Engineer: What surface does the binder cover?

Analyst: A mostly helical stretch of an HTH MarR-type domain-containing protein from Nocardiopsis, with hydrophobic patches among charged side chains. All structures here are predictions, and each verdict on binding is computed from them, not measured.

Engineer: The target sequence is: MAGRSSRYWLQHLDRLIDGGFDRMLEGRGLTRRHWQIVHSLNQEPLSVQDLETRVAPFLADDVSDLAPDIDELRERGWVVSRTDGRLALTDKGESVHDELWQEVQDHRARVTQDISAEEYQATVDVLSRMAGNEERR

The starting design, an 81-residue minibinder, is: RNVAEMLDFMLGMGIAGAFFLLAVRIASVVARLESLPPGDVEERRRLEEELRELLDIIRTSPKYRRYFDLLVEAYREEQRQ

Here is the predicted structure of the unmutated complex.
């Protein structure tokens, strides 16, 4: 039936898509958490607390603090603590981010390549309706 | 909007690709149900069953529930203006 088939189909896609992203990062000696930290700081300098808040929804349930990952990125010379206490990317960190960002955009394009702009908007609309229904509960 | 922006951000973080494709399928089933002629009882039943099963995947998967919860929060922020 469709339900069992849909669940297997989705499990397969999950392995291909998310696993492919992880393998791309692994080839550069990076974890998903490294990318999430670097991308967040690319948008703006952040305190450790604000960074952890921004990244927390994307972390596995057993990960509760990013200090080890931040320390590794400092050691690589990609992240620095500013005098105001916020973390920021160095010039090297920004260069690494921009290189990775191209690969991230290529990965995203492969995920969405067969989805029209209309289908994308319809999907956003349905997700918004579902979220609105949940909020009213 | 905020739900659209959060989804875009999630895809840019390299997560939720499979969740997004699940959502595309849900939207497709919803569109088909909305366009289905009233007399097509068997196809309506099949599509309603499929929709229920797809929504159940979100409800019962901790990862996909987390992703959906981000969208609920984005929706809430949008309503607050």
């Amino acid at each position: 039936m469709a339900g069992r088939s849909s669940r297997y189909w989705l499990q397969h896609l999950d392995r291909l898509i998310d696993g492919g992203f992880d393998r791309m990062l692994e080839g550069r000696g990076l974890t998903r958490r490294h990318w999430q930290i670097v991308h967040s700081l690319n948008q703006e300098p952040l305190s450790v607390q604000d960074l952890e808040t921004r990244v927390a929804p994307f972390l596995a349930d057993d990960v509760s603090d990013l200090a080890p990952d931040i320390d590794e990125l400092r050691e690589r010379g990609w992240v620095v603590s500013r005098t105001d206490g916020r973390l920021a990317l160095t010039d090297k960190g920004e260069s690494v981010h921009d290189e990775l960002w191209q690969e991230v955009q290529d990965h995203r394009a492969r995920v969405t390549q067969d989805i029209s702009a209309e289908e994308y908007q319809a999907t956003v609309d349905v997700l918004s309706r579902m979220a609105g229904n949940e909020e009213r509960r | 909007r905020n739900v659209a922006e959060m989804l875009d951000f999630m895809l840019g973080m390299g997560i939720a690709g499979a969740f997004f494709l699940l959502a595309v399928r849900i939207a497709s089933v919803v569109a088909r149900l909305e366009s289905l002629p009233p007399g097509d009882v068997e196809e309506r039943r099949r599509l309603e069953e499929e929709l229920r099963e797809l929504l159940d995947i979100i409800r019962t998967s901790p990862k996909y529930r987390r992703y959906f919860d981000l969208l609920v929060e984005a929706y809430r922020e949008e309503q607050r203006q």

That is our first baseline. How does the mutant p.Phe68Tyr + p.Tyr75Ile fare?

Analyst: It is a far poorer predicted binder. In binder helix 4, Tyr68 keeps target Met130 and Glu134 but loses Ala131, while Ile75 trades target Gly132 and Glu135 for Ser128. Binder Arg65 also loses its salt bridge to target Glu134. Either replacement could be responsible.

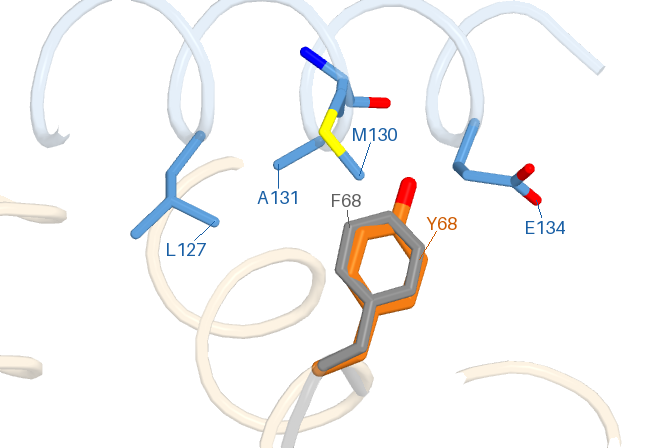
Position 68 in p.Phe68Tyr, with the old side chain gray, the new one orange, and target Leu127, Met130, Ala131 and Glu134 blue. Here and below, any dashes link polar atoms that lie close in one sampled model; the text goes by what most predictions agree on, which may be fewer bonds.

Engineer: What about p.Arg66Pro?

Analyst: Predicted binding is about the same, so the baseline stays. This helix 4 position gives up a salt bridge to target Asp61 and rests against target Pro57 instead, suggesting that the charge pair is dispensable.

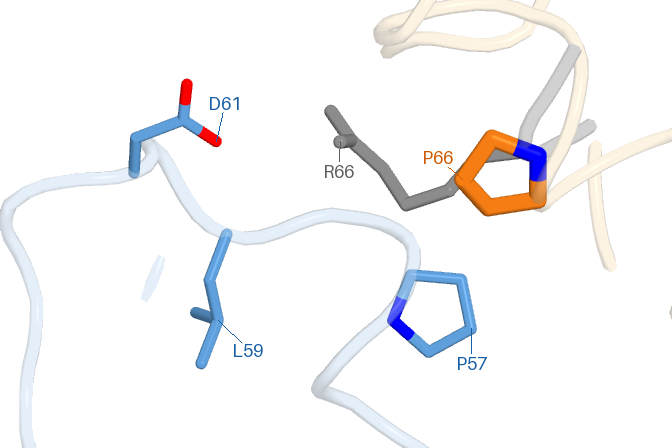
The p.Arg66Pro replacement with target Pro57, Leu59 and Asp61.

Engineer: And p.Phe20His + p.Phe68Tyr?

Analyst: That makes a much poorer predicted binder. In helix 2, Phe20 lies against target Thr112, Ile115, Tyr120 and Thr123; the smaller, more polar histidine keeps only Tyr120. Tyr68 hydrogen-bonds to the target's Met130 backbone, but binder Arg65 again loses its salt bridge. Tyr68 is suspect, though neither mutant isolates it.

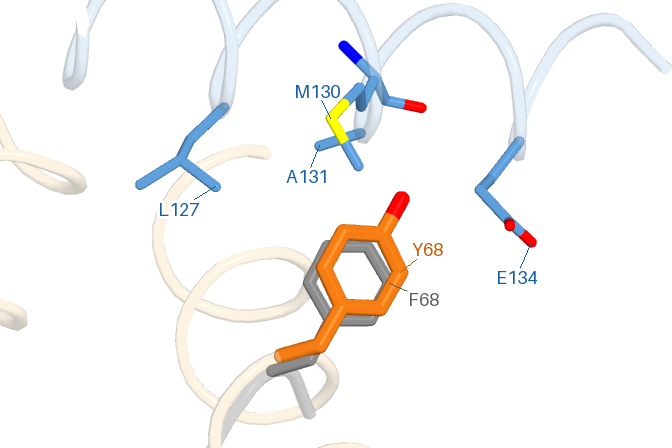
The p.Phe68Tyr replacement with target Leu127, Met130, Ala131 and Glu134.

Engineer: What does p.Asn2Thr + p.Asp56Glu do?

Analyst: It leaves the prediction essentially level. Binder position 2 has no lasting target contact either way. In helix 3, Asp56 forms a salt bridge with target Arg7, which the longer glutamate only grazes, apparently at little cost.

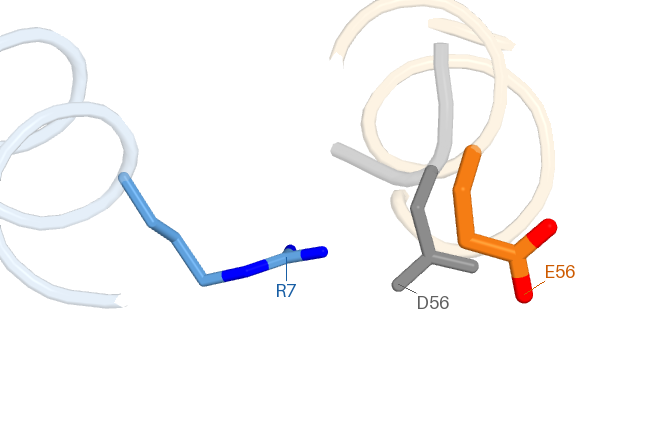
The p.Asp56Glu replacement beside target Arg7.

Engineer: How about p.Ile26Val?

Analyst: It is neither a better nor a poorer predicted binder. Ile26, in helix 2, only brushes target Val126 and Met130, and valine still brushes Val126, so the missing carbon probably has little to contribute.

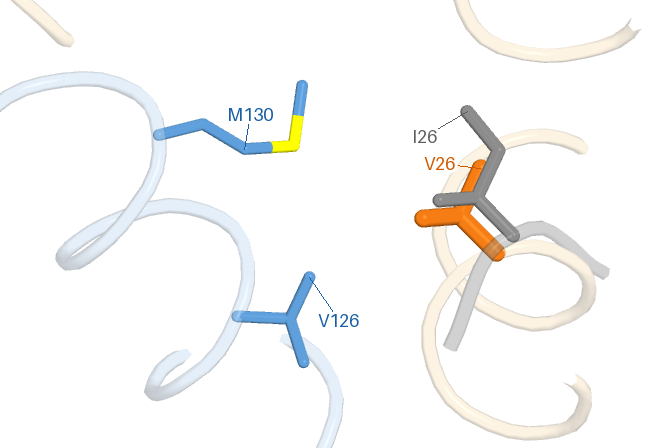
The p.Ile26Val replacement with target Val126 and Met130.

Engineer: And p.Gly12Asn?

Analyst: This is a better predicted binder and becomes the baseline. Gly12, in helix 1, hardly reaches the target. Asparagine lies against target Trp101 and hydrogen-bonds to Gln105 and Arg108, with a backbone hydrogen bond to Trp35 as well. Its amide, both donor and acceptor, seems to suit a partly polar space that glycine leaves empty.

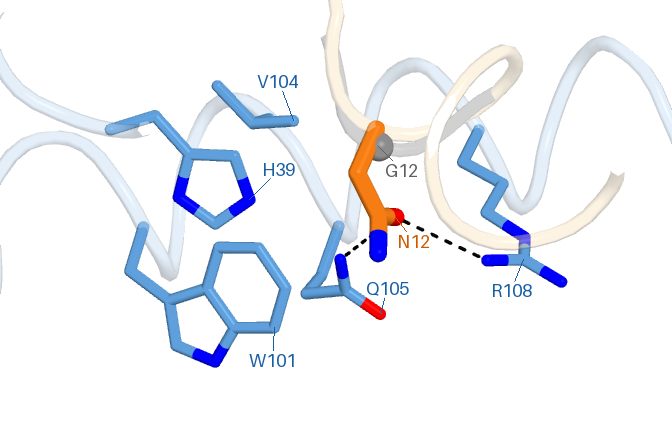
The p.Gly12Asn replacement with target Trp101, Gln105 and Arg108.

Engineer: What happens with p.Leu11Asn + p.Ala16Pro + p.Tyr75Glu?

Analyst: The result is a far poorer predicted binder, so we keep the baseline. In helix 1, Asn11 retains target Arg108 but loses leucine's contact with Tyr120. Loop position 16 is marginal before and after. Glu75 loses tyrosine's contact with target Glu135, whose negative charge it shares. Lost hydrophobic packing, repulsion or a stiffer loop could each contribute.

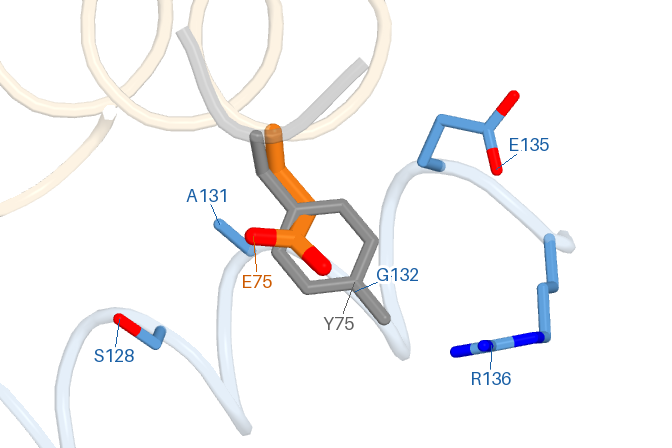
The p.Tyr75Glu replacement with target Ala131, Gly132 and Glu135.

Engineer: What of p.Ala27Glu + p.Phe68Ile?

Analyst: There is no real change in predicted binding. Glu27, in helix 2, keeps target Thr123 and Val126 and adds Ala122. Ile68 only skims target Met130 and Glu134, and binder Glu34 loses its salt bridge to target Arg129. Either these contacts matter little or gains offset losses.

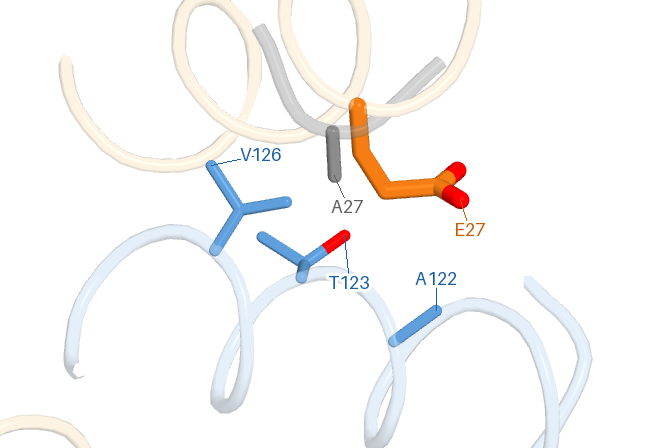
The p.Ala27Glu replacement with target Ala122, Thr123 and Val126.

Engineer: And p.Arg1Met + p.Ser28Lys + p.Leu70Ala?

Analyst: Together they give a better predicted binder, and all are carried forward. Met1 meets target Arg54, where arginine has no steady partner. Lys28, in helix 2, comes just within reach of target Glu119, unlike serine. Ala70, in helix 4, keeps target Pro57 but lets go of Phe58. Better charge matching may help, but no replacement can be singled out.

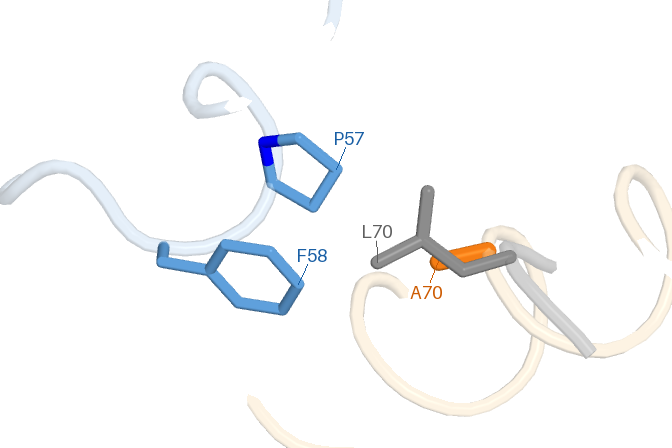
The p.Leu70Ala replacement with target Pro57 and Phe58.

Engineer: How does p.Met6Gln + p.Ile15Ala compare?

Analyst: The baseline moves to this mutant, a better predicted binder. In helix 1, Gln6 drops methionine's faint contact with target Phe58. In the following loop, Ala15 keeps Phe58 but loses target Arg32. Meanwhile binder Met13 regains Phe58 and forms a backbone hydrogen bond to target Gln36. The segment may settle more comfortably, though either replacement could account for that.

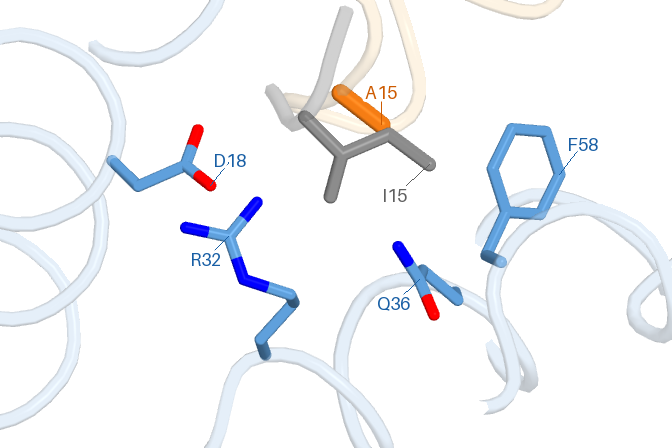
The p.Ile15Ala replacement with target Arg32, Gln36 and Phe58.

Engineer: What about p.Phe68Leu + p.Arg76Met?

Analyst: Predicted binding holds steady, and so does the baseline. Leu68 keeps target Met130 and Glu134 without Ala131, so losing Ala131 is unlikely to explain the Tyr68 mutants. Met76, in helix 4, still touches target Glu135 but cannot form arginine's salt bridge.

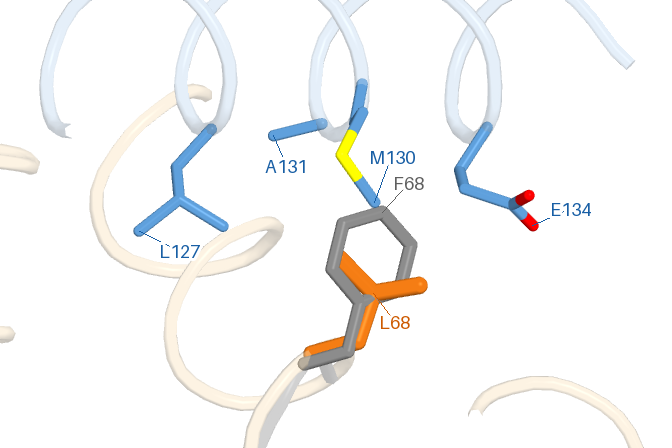
The p.Phe68Leu replacement with target Met130, Ala131 and Glu134.

Engineer: And p.Val3Ile + p.Ala27Lys?

Analyst: As a predicted binder, it is on a par with the baseline. Ile3, in helix 1, touches target Ser128 just as valine does. Lys27 keeps alanine's contacts and adds target Ala122 and a salt bridge to Glu119. Position 27 accepts either charge, which suggests an exposed edge.

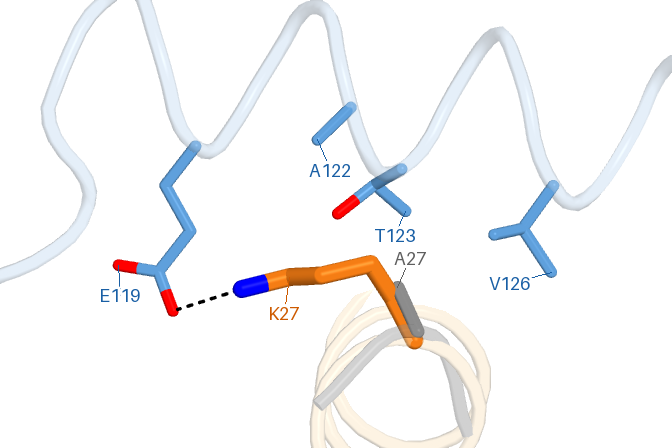
The p.Ala27Lys replacement with target Glu119, Ala122, Thr123 and Val126.

Engineer: What comes of p.Ala15Phe + p.Leu55Phe?

Analyst: The prediction hardly moves. Phe15 leaves target Phe58 for Asp18, Phe21, Asp22 and Arg32, while binder Met13 and Gly14 lose backbone hydrogen bonds to target Gln36 and Arg32. New packing may simply offset those bonds. In helix 3, Phe55 keeps leucine's contact with target Met130.

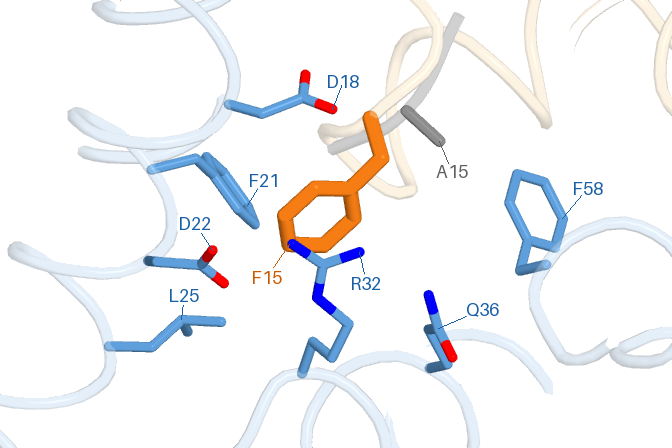
The p.Ala15Phe replacement with target Asp18, Phe21, Arg32 and Phe58.

Engineer: How does p.Phe9Leu do?

Analyst: It is a comparable predicted binder. Phe9, in helix 1, lies against target His39, Gln43, Arg54 and Phe58, whereas leucine merely grazes His39 and Gln43. The contacts do not explain why this costs so little.

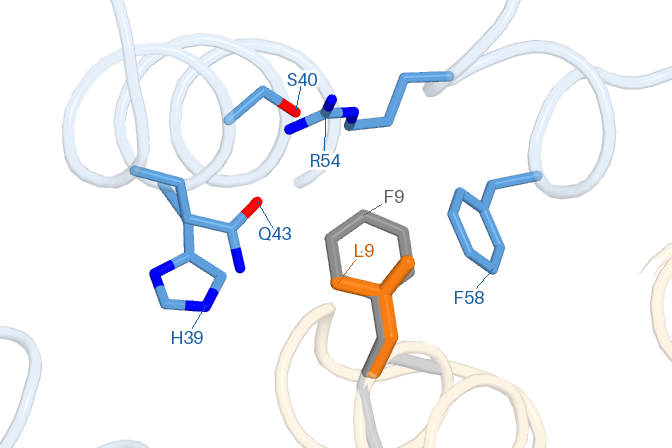
The p.Phe9Leu replacement with target His39, Gln43, Arg54 and Phe58.

Engineer: And p.Asp8Ser + p.Phe68Trp?

Analyst: No appreciable difference in binding is predicted. In helix 1, Ser8 exchanges aspartate's salt bridge with target Arg108 for a hydrogen bond and keeps the backbone bond, so a neutral acceptor may suffice. Trp68 covers target Met130 and Ala131 but not Glu134; bulk alone seems no obstacle here.

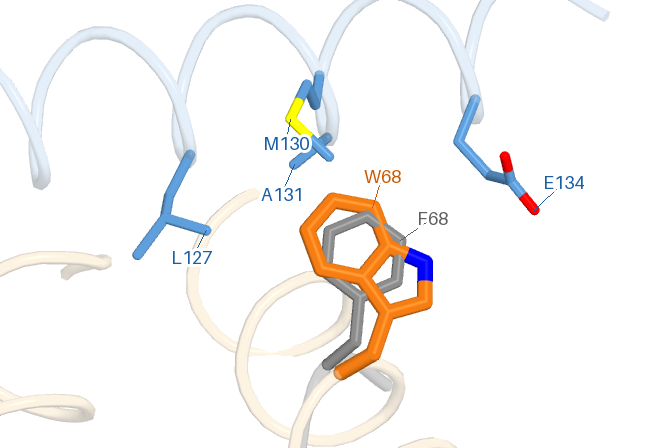
The p.Phe68Trp replacement with target Met130, Ala131 and Glu134.

Engineer: What about p.Arg66Asn + p.Arg76Asn?

Analyst: This one is about level as a predicted binder. Asn66 keeps target Pro57 and hydrogen-bonds to Asp61, giving up arginine's salt bridge and its bonds to the target backbone. Asn76 scarcely reaches target Glu135. These helix 4 charges again look optional.

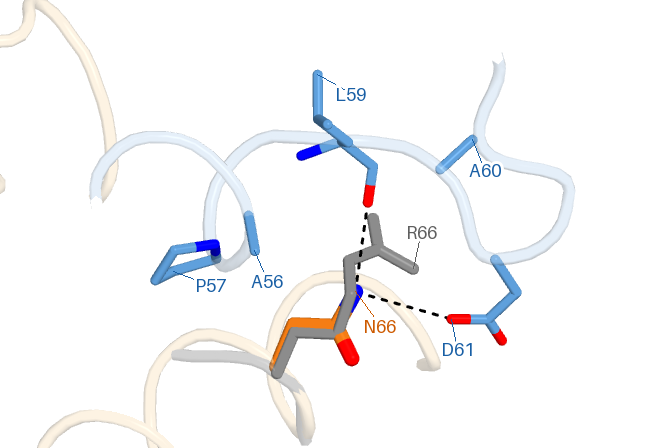
The p.Arg66Asn replacement with target Pro57, Leu59 and Asp61.

Engineer: And p.Asn12Gly + p.Ala15Ile?

Analyst: It is a poorer predicted binder, so the baseline stands. Gly12 keeps the backbone bond to target Trp35 but loses Trp101 and the hydrogen bond to Arg108. Ile15 regains target Arg32, while binder Met13 loses its backbone bond to target Gln36. This fits the earlier gain from Asn12 alone, although Ile15 may share the blame.

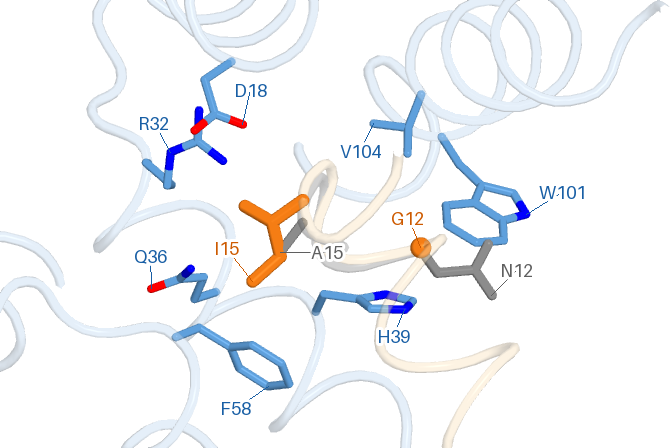
The p.Asn12Gly + p.Ala15Ile replacements with target Arg32, Gln36, Phe58 and Trp101.

Engineer: What does p.Phe20Met do?

Analyst: Predicted binding stays much as it is. Methionine loses target Thr112 but keeps Ile115, Tyr120 and Thr123, covering more than histidine does. The patch appears to need hydrophobic reach, with or without a ring.

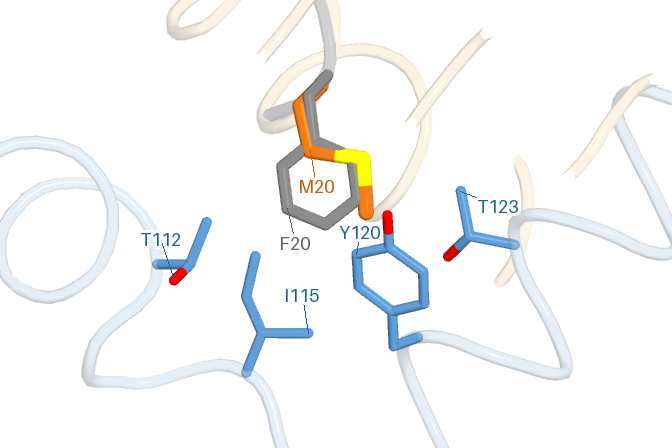
The p.Phe20Met replacement with target Thr112, Ile115, Tyr120 and Thr123.

Engineer: And p.Met13Asn?

Analyst: It makes a similar predicted binder and is not adopted. At the end of helix 1, asparagine still touches target Gln36 and Phe58 but loses His39, and the backbone hydrogen bond moves from target Gln36 to Arg32. This partly polar site seems to accept either side chain.

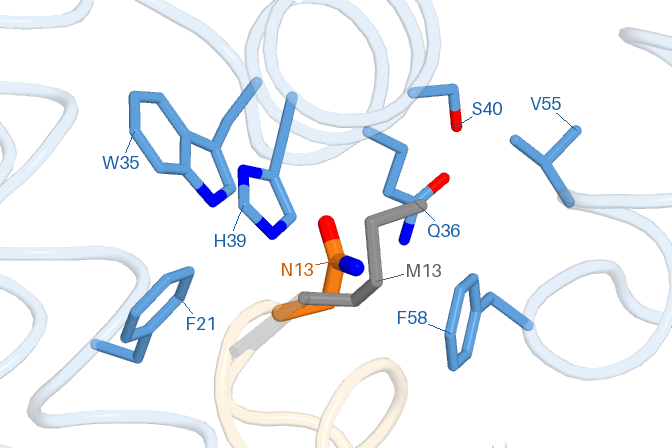
The p.Met13Asn replacement with target Gln36, His39 and Phe58.

Engineer: Which design comes out best overall?

Analyst: The one carrying p.Arg1Met + p.Met6Gln + p.Gly12Asn + p.Ile15Ala + p.Ser28Lys + p.Leu70Ala. It is a far better predicted binder than the start, with a confidently modelled interface in which binder Lys28 forms a salt bridge to target Glu119.

Its sequence is: MNVAEQLDFMLNMGAAGAFFLLAVRIAKVVARLESLPPGDVEERRRLEEELRELLDIIRTSPKYRRYFDALVEAYREEQRQ

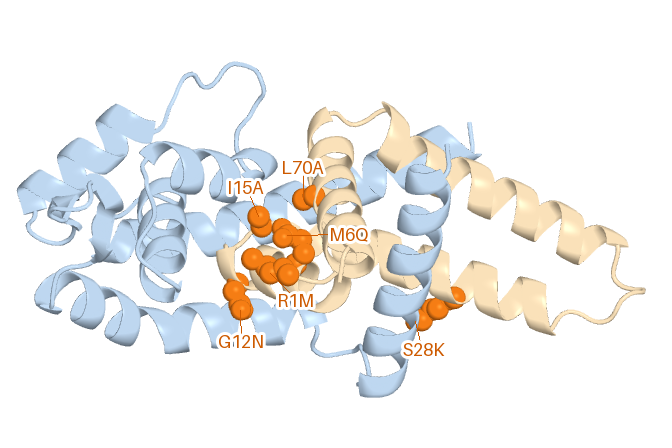
The final complex, with the target pale blue, the binder pale orange, and side chains that differ from the start as orange spheres.

Engineer: So what does this target want from a binder?

Analyst: The predictions favor hydrophobic side chains along the target stretch from Ile115 to Met130, supplied by binder Leu7, Leu11, Val24, Leu71 and phenylalanine or methionine at 20. Most of these are inferred from contacts alone. The clearest single gain is asparagine at binder position 12, against target Trp101 and Arg108.

They also favor keeping Tyr75 and a hydrophobic residue at 68, where leucine, isoleucine and tryptophan are tolerated. Met1, Gln6, Lys28 and the small alanines at 15 and 70 are supported only as parts of combinations. Salt bridges from binder positions 8, 56, 66 and 76 appear expendable.

They disfavor returning to glycine at 12, and mutants that put polar groups into hydrophobic contacts, such as Asn11, His20 or Tyr68, or that replace Tyr75. Each of those latter replacements appears only alongside others, so its individual cost remains uncertain.